Client: What is the target, and where does the binder sit?

Consultant: It is a HicB family antitoxin from a type II toxin-antitoxin system in Cyanophyceae. The binder, an antibody Fv, sits against an acidic helix and nearby loops. All structures and effects on binding here are computed by a predictive model, not measured.

Client: The target sequence is: MLNYKGYTGQLNIDIEAGLIFGRVLGIRDVVTFKGDTVVEAKQAFQDSVDDYLEFCQELGQEPD

The starting design is: VH: QVQLQQSGAEVKKPGESLKISCKGSGYSFADSIIGWVRQMPGKGLEWMGIINPRNSFTRYSPSFQGQVTISADKSISTAYMQWSSLKASDTAMYYCARLQRLEVTFDYYGRGYAFDIWGQGTMVTVSS VL: DIQMTQSPSTLSASVGDRVTITCRASQSIYLALAWYQQKPGKAPKLLIYQASTLYSGVPSRFSGSESGTEFTLTISSLQPDDFATYYCQQLRRTPYTFGQGTKLEIK

Here is the predicted structure of the unmutated complex.
Amino acid sequence: MLNYKGYTGQLNIDIEAGLIFGRVLGIRDVVTFKGDTVVEAKQAFQDSVDDYLEFCQELGQEPD
Amino acid sequence: QVQLQQSGAEVKKPGESLKISCKGSGYSFADSIIGWVRQMPGKGLEWMGIINPRNSFTRYSPSFQGQVTISADKSISTAYMQWSSLKASDTAMYYCARLQRLEVTFDYYGRGYAFDIWGQGTMVTVSS
Amino acid sequence: DIQMTQSPSTLSASVGDRVTITCRASQSIYLALAWYQQKPGKAPKLLIYQASTLYSGVPSRFSGSESGTEFTLTISSLQPDDFATYYCQQLRRTPYTFGQGTKLEIK
């Protein structure tokens, strides 16, 4: 489980595809991330959270 | 059934005011952003702006800032576009559409937003 | 502002053809791109969002792809119902600009 700015990221491994993927928990909408390594997946999780928060700010939406 | 129903076609003269409407039904109106799109006769689609009906937050395209007023009344599930003084160049079809976050499973950047439901359009004709 | 350059402006094709339509963004929009179909006198309909995800109920002959700032809509085997005008739209940052449109006509 990853944590960033109060959000939790659930990680899964797809060995066949050689990918690490996941979903940001606790958001009504679907926010996902992926990476080829753990380091990349962690960065993608943080980028996904930041993108979600920026989008909410741009449209005057309260984030979950 | 999710719908956006727009007010009927308008024929106006330059200098007149106009307020057109977009009523949502079949979903929680205050939970989704409403966008407005202009299409001039024979031309493409132009994004005009959006409103968050929950708090009346608006954002306009720079091309339309100060040209129109976007508003909403969430108690009757309705968004509006208003001109204080119409010009002949305002002749166009005007669409409202719902901005919706759609499901995306494995996306690095996590944003699956699009305008999924559109109103039928309001034709506005401004001529002498 | 992010500009979307769509090409071609008009495309003539026959039923059964494979067609492609391209949009190029003036800067990175990641995957924040939607494709719409519009028939004369009708509102646009959503086809694809997130560059490549089919919207519910859209036939599988439609597909989307991306490479950097280039985005492609492909119809693998053109049907009579597909003759329409197609628009891309970026949703990365406001203003959420559209491409100029591509009119797909019967040959």

Numbering runs sequentially along each chain. Binder residues are labelled heavy or light; the rest are the target's.

The first round puts glycine in place of both heavy Asn55 and heavy Arg111, and histidine in place of both heavy Thr105 and light Arg92. The asparagine hydrogen-bonds to Gly60's backbone, both arginines pair with Asp51, and the threonine has no steady partner. What happens?

Consultant: The variant ranks worse, with no reliable placement on the target. Removing both positive partners of Asp51 is a plausible cause.

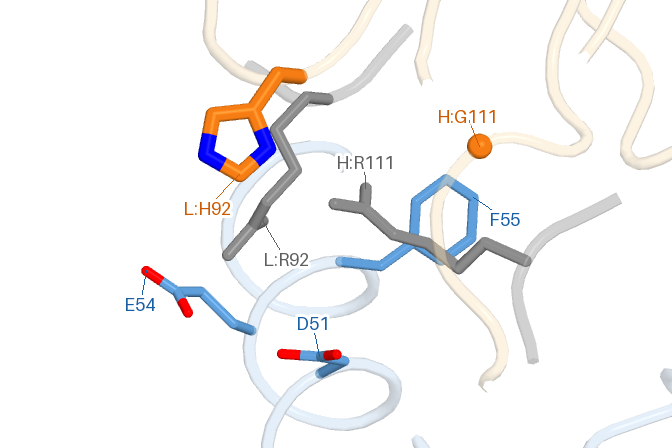
Histidine in place of light Arg92 and glycine in place of heavy Arg111, with Asp51, Glu54 and Phe55 (old side chains gray, new orange, target blue). The close-ups each come from a single predicted structure, whose polar contacts are dashed; only those that persist from model to model count as bonds in the text.

Client: What about aspartate in place of heavy Tyr108, asparagine in place of heavy Gly110, phenylalanine in place of heavy Arg111 and arginine in place of light Tyr96? The first two graze the Thr32 strand, the third pairs with Asp51, and the fourth touches Leu59.

Consultant: It is predicted to bind worse than the start. Its position is uncertain, but losing a salt bridge and bringing charge beside nonpolar Leu59 could both hurt.

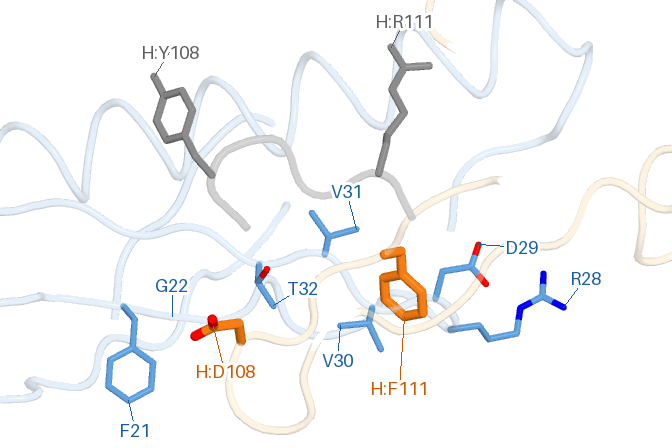
Phenylalanine in place of heavy Arg111 and aspartate in place of heavy Tyr108, overlaid on the earlier pose with Phe21 and Thr32.

Client: Next come glutamine in place of heavy Arg101, serine in place of both heavy Tyr109 and light Thr94, and phenylalanine in place of light Tyr96. The originals contact Asp29, nothing steadily, Glu58 and Leu59, respectively.

Consultant: This ranks better and becomes the best design so far. Heavy Gln101 and heavy Ser109 hydrogen-bond to the backbones of Val30 and Lys34. Light Ser94 still holds Glu58, and light Phe96 lies against Phe55 and Leu59. Together, the added bonds and packing may outweigh the lost Asp29 salt bridge.

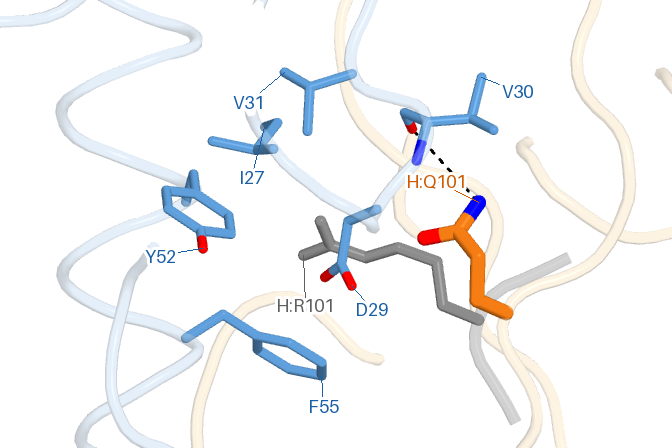
Glutamine in place of heavy Arg101, with Asp29 and Val30.

Client: Consider tyrosine in place of heavy Asn52, isoleucine in place of heavy Phe57, leucine in place of heavy Phe106 and aspartate in place of heavy Tyr108. The first two meet Gly60, the third covers the Phe21 patch, and the fourth's backbone bonds to Thr32.

Consultant: These mutations are expected to reduce affinity. The new tyrosine reaches Gln61, but the leucine keeps only Phe21, and bonds to Gly60, Thr32 and Glu58 disappear. The loosening is probably spread across the interface.

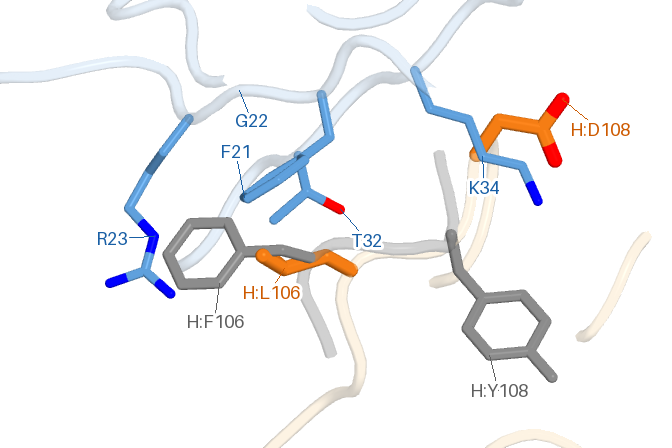
Leucine in place of heavy Phe106 and aspartate in place of heavy Tyr108, with Phe21 and Lys34.

Client: And serine in place of heavy Gly110, with valine in place of heavy Arg111? The glycine bonds backbone to backbone with Thr32; the arginine meets Asp51 and Phe55.

Consultant: That pair ranks worse. The binder shifts, and both newcomers merely brush Val30. Valine lacks arginine's reach and charge, while serine may disfavor a backbone shape that glycine allows.

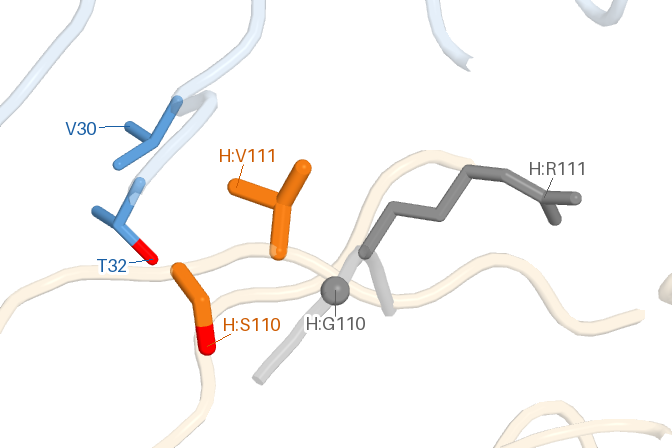
Valine in place of heavy Arg111 and serine in place of heavy Gly110, with Val30, Thr32 and the old binder overlaid.

Client: Suppose we put proline in place of heavy Phe106, tyrosine in place of heavy Ser109, phenylalanine in place of heavy Gly110 and aspartate in place of light Leu91. Their current partners are the Phe21 patch, Lys34, Thr32 and, faintly, Phe55.

Consultant: Predicted binding is worse. The tyrosine takes over the Thr32 backbone bond, but the proline finds no steady partner. Losing the Phe21 packing and Lys34 bond probably costs more than that recovers.

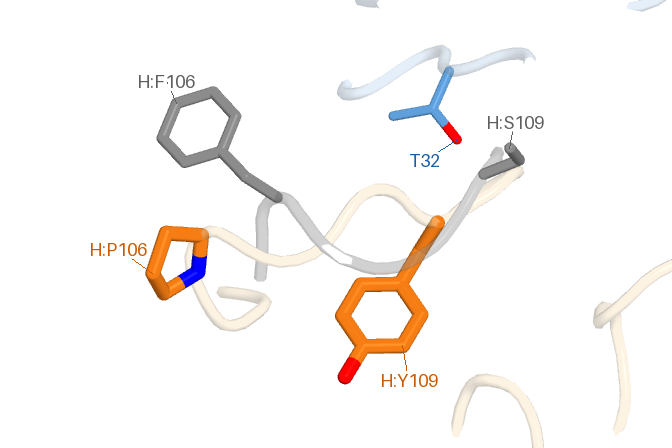
Tyrosine in place of heavy Ser109 and proline in place of heavy Phe106, with Thr32 and the old binder overlaid.

Client: This round has tyrosine in place of heavy Ile50 and valine in place of light Phe96, both Leu59 contacts. It adds isoleucine in place of light Arg92 and tryptophan in place of light Arg93, both partners of Glu54.

Consultant: It ranks far worse, and no dependable arrangement emerges. Stripping positive charge from beside the acidic helix while reshaping the packing around Leu59 is likely too disruptive.

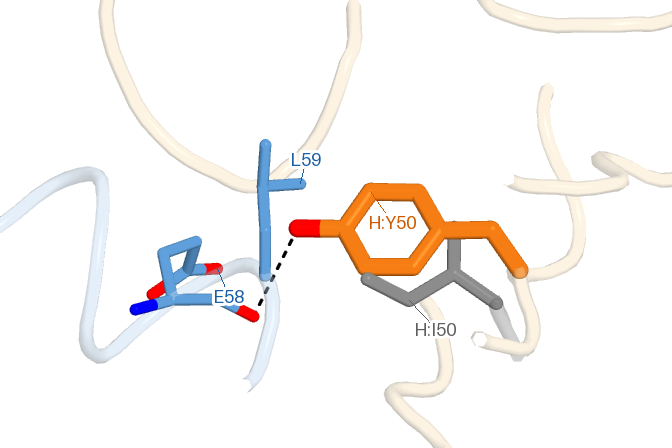
Tyrosine in place of heavy Ile50, with Glu58 and Leu59.

Client: How about glutamate in place of heavy Phe106 and tyrosine in place of heavy Asp107? The phenylalanine covers Phe21, Gly22, Arg23 and Thr32; the aspartate skims Leu19 and Lys34.

Consultant: The pair is expected to enhance affinity and is carried forward. The glutamate retains most of the packing and forms a salt bridge with Arg23. The tyrosine hydrogen-bonds to Asp14 and rests on Leu19 and Phe21, a mixed surface that seems to suit a ring bearing a hydroxyl.

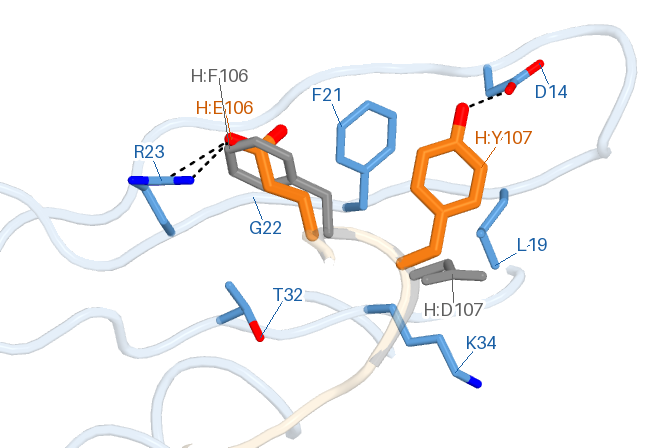
Glutamate in place of heavy Phe106 and tyrosine in place of heavy Asp107, with Asp14, Leu19, Phe21 and Arg23.

Client: Now take histidine in place of heavy Asn55, which bonds to Gly60's backbone, and valine in place of light Leu91, which grazes Phe55.

Consultant: This ranks worse than the best design so far. Histidine only brushes Gly60 and Glu62, and valine stays marginal. The lost bond might matter, though heavy Asn52 gains one to Leu59's backbone, so the cause is unclear.

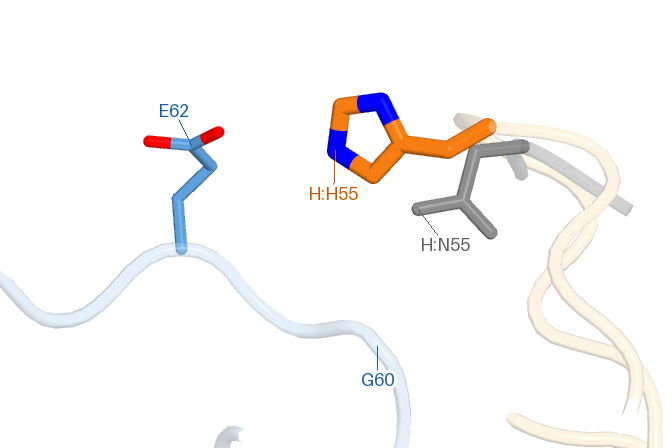
Histidine in place of heavy Asn55, with Gly60 and Glu62.

Client: What of tyrosine in place of heavy Ile33, valine in place of heavy Asn52, leucine in place of heavy Phe57 and phenylalanine in place of heavy Tyr113? The asparagine bonds to Gly60, the others touch Leu59, and heavy Tyr113 also bonds to Asp29.

Consultant: The variant is predicted to bind far worse and cannot be placed reliably. It removes two hydrogen-bonding groups and may spoil the fit around Leu59.

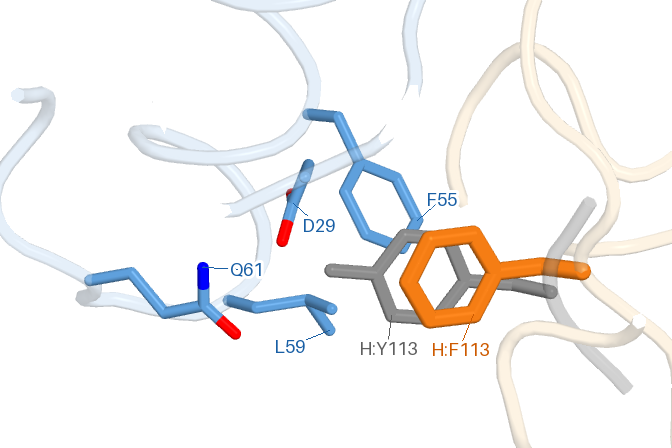
Phenylalanine in place of heavy Tyr113, with Asp29, Phe55 and Leu59.

Client: Then come arginine in place of heavy Gln101, leucine in place of heavy Glu106, tyrosine in place of heavy Ser109 and phenylalanine in place of heavy Gly110. The glutamine now just skims Asp29 and Val30; the others hold Arg23, Lys34 and Thr32.

Consultant: Affinity is expected to fall. Arginine pairs with Asp29 and tyrosine meets Ser48, but those gains apparently cannot repay the lost Arg23 salt bridge and strand hydrogen bonds.

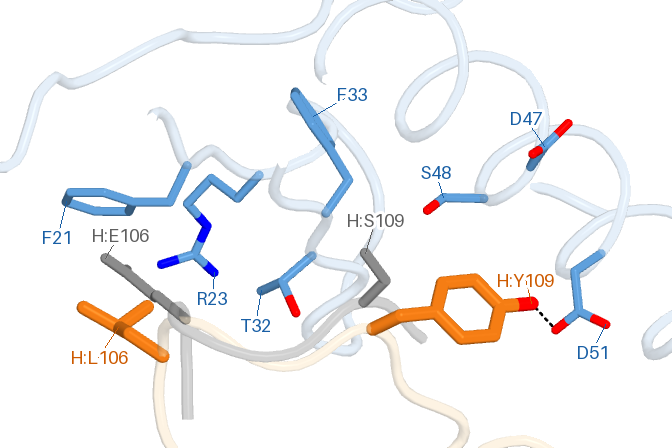
Tyrosine in place of heavy Ser109 and leucine in place of heavy Glu106, with Arg23, Thr32 and Ser48.

Client: Another round combines arginine in place of heavy Gln101, serine in place of heavy Thr105, aspartate in place of heavy Tyr107 and tyrosine in place of heavy Ser109. The first two make glancing contacts, the third covers Asp14, Leu19 and Phe21, and the fourth bonds to Lys34.

Consultant: That ranks far worse. The binder shifts, the aspartate has no steady partner, and heavy Glu106 loses Arg23. The arginine pairs with Asp29 but approaches positive Arg28. Lost strand contacts and repulsion may both contribute.

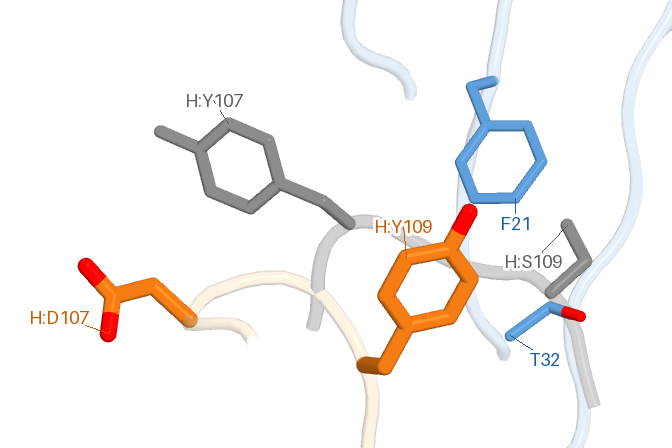
Tyrosine in place of heavy Ser109 and aspartate in place of heavy Tyr107, with Phe21, Thr32 and the old binder overlaid.

Client: What follows from serine in place of heavy Arg59, glutamine in place of heavy Val104, glutamate in place of heavy Arg111 and alanine in place of light Ser94? They currently contact Glu58, Val30, Asp51 and Glu58 again.

Consultant: It is predicted to bind worse. In a shifted arrangement, glutamine keeps Val30 and alanine keeps a backbone bond to Glu58, but both arginines' salt bridges vanish. The glutamate finds no stable contact, plausibly repelled by the acidic helix.

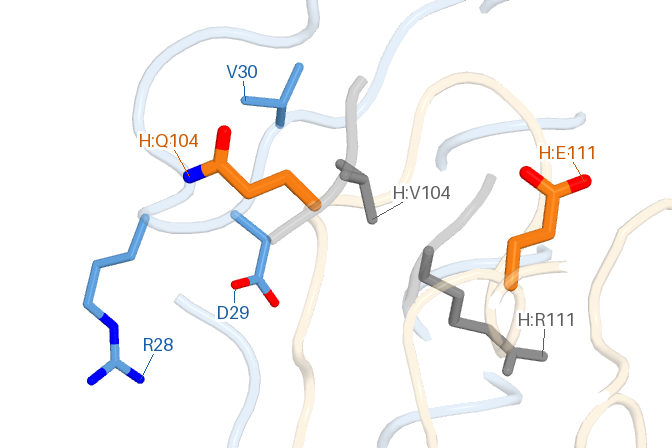
Glutamine in place of heavy Val104 and glutamate in place of heavy Arg111, with Asp29, Val30 and the old binder overlaid.

Client: Next are serine in place of heavy Pro53, histidine in place of heavy Asn55, aspartate in place of heavy Gln100 and serine in place of heavy Thr105. The asparagine bonds to Gly60, the threonine grazes Thr32, and the others lack steady contacts.

Consultant: This ranks better, and all four are kept. Histidine lies against Gly60 and Gln61, while heavy Asn52 trades its Gly60 bond for bonds to Leu59 and Gln61. The same histidine appears in a worse-ranked round, so context seems important; the other mutations may reshape the loops.

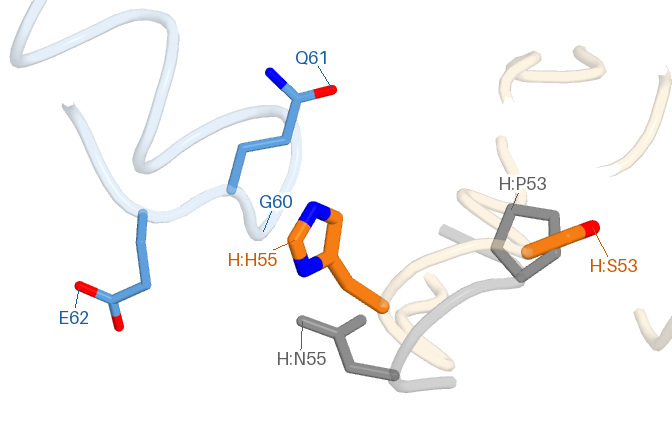
Histidine in place of heavy Asn55 and serine in place of heavy Pro53, with Gly60, Gln61 and Glu62.

Client: And isoleucine in place of heavy Tyr108, with alanine in place of light Ser94? Their backbones bond to Thr32 and Glu58, respectively, and the serine's hydroxyl also holds Glu58.

Consultant: These are expected to enhance affinity, and both stay. The backbone bonds survive, the hydroxyl bond goes, and heavy Tyr107 regains its packing against Asp14. Both positions seem to work mainly through backbone, though the contacts hardly explain the gain.

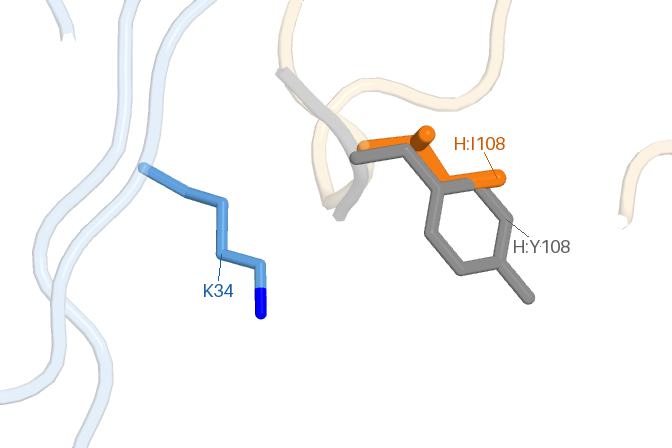
Isoleucine in place of heavy Tyr108, with Lys34.

Client: What about serine in place of heavy His55, which touches Gln61, and glutamine in place of heavy Ser109, which bonds to Lys34's backbone?

Consultant: The pair ranks far worse. The new serine bonds to Gly60, but heavy Asn52 loses Gln61. The glutamine leaves Lys34 for Phe33 and Ser48. A short side chain may fit there best, although no round changes it alone.

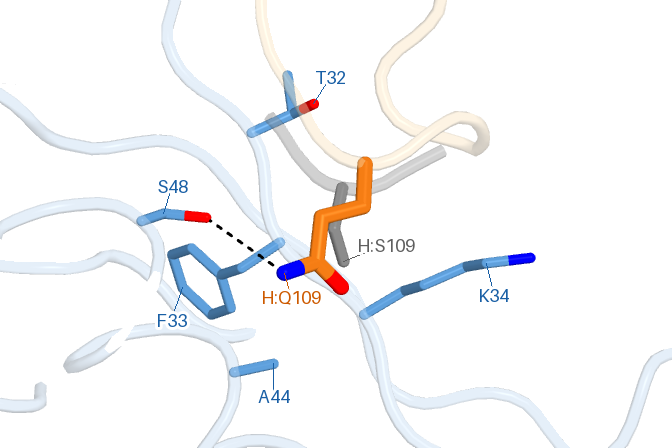
Glutamine in place of heavy Ser109, with Phe33, Lys34 and Ser48.

Client: Which design is best overall?

Consultant: The one accumulating the mutations of rounds three, eight, fourteen and fifteen. It ranks far better than the start and has a confidently predicted interface: VH: QVQLQQSGAEVKKPGESLKISCKGSGYSFADSIIGWVRQMPGKGLEWMGIINSRHSFTRYSPSFQGQVTISADKSISTAYMQWSSLKASDTAMYYCARLDQLEVSEYISGRGYAFDIWGQGTMVTVSS VL: DIQMTQSPSTLSASVGDRVTITCRASQSIYLALAWYQQKPGKAPKLLIYQASTLYSGVPSRFSGSESGTEFTLTISSLQPDDFATYYCQQLRRAPFTFGQGTKLEIK

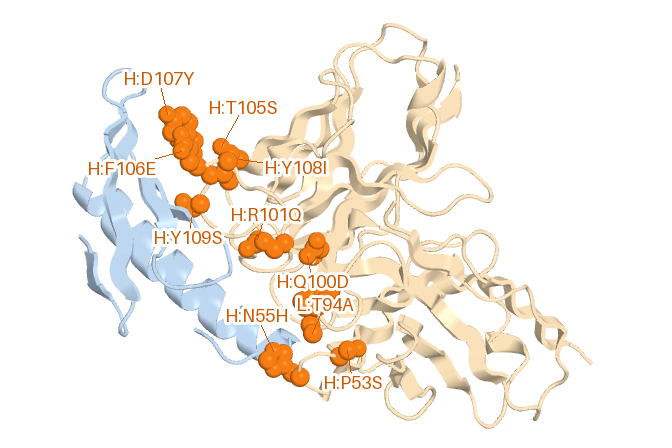
The final complex, target pale blue and binder pale orange, with side chains changed from the start as orange spheres.

Client: So what does this target want?

Consultant: The predictions favor positive charge along the acidic helix: heavy Arg59, heavy Arg111, light Arg92 and light Arg93 facing Asp51, Glu54 and Glu58. Around Phe55 and Leu59 they favor nonpolar packing from heavy Ile33, heavy Ile50, heavy Phe57, heavy Leu99 and light Phe96. Heavy Tyr113, heavy Asn52 and light Tyr30 add hydrogen bonds to Asp29, Gln61 and Ser48.

Along the strands, they favor aromatic heavy Tyr107 over Leu19 and Phe21, with small heavy Ser109 and heavy Gly110 bonding to the target's backbone. They disfavor bulk at those two small positions, losing the helix-facing arginines, and extensive repacking around Leu59. Because the mutations come in groups, each single-position preference remains an inference.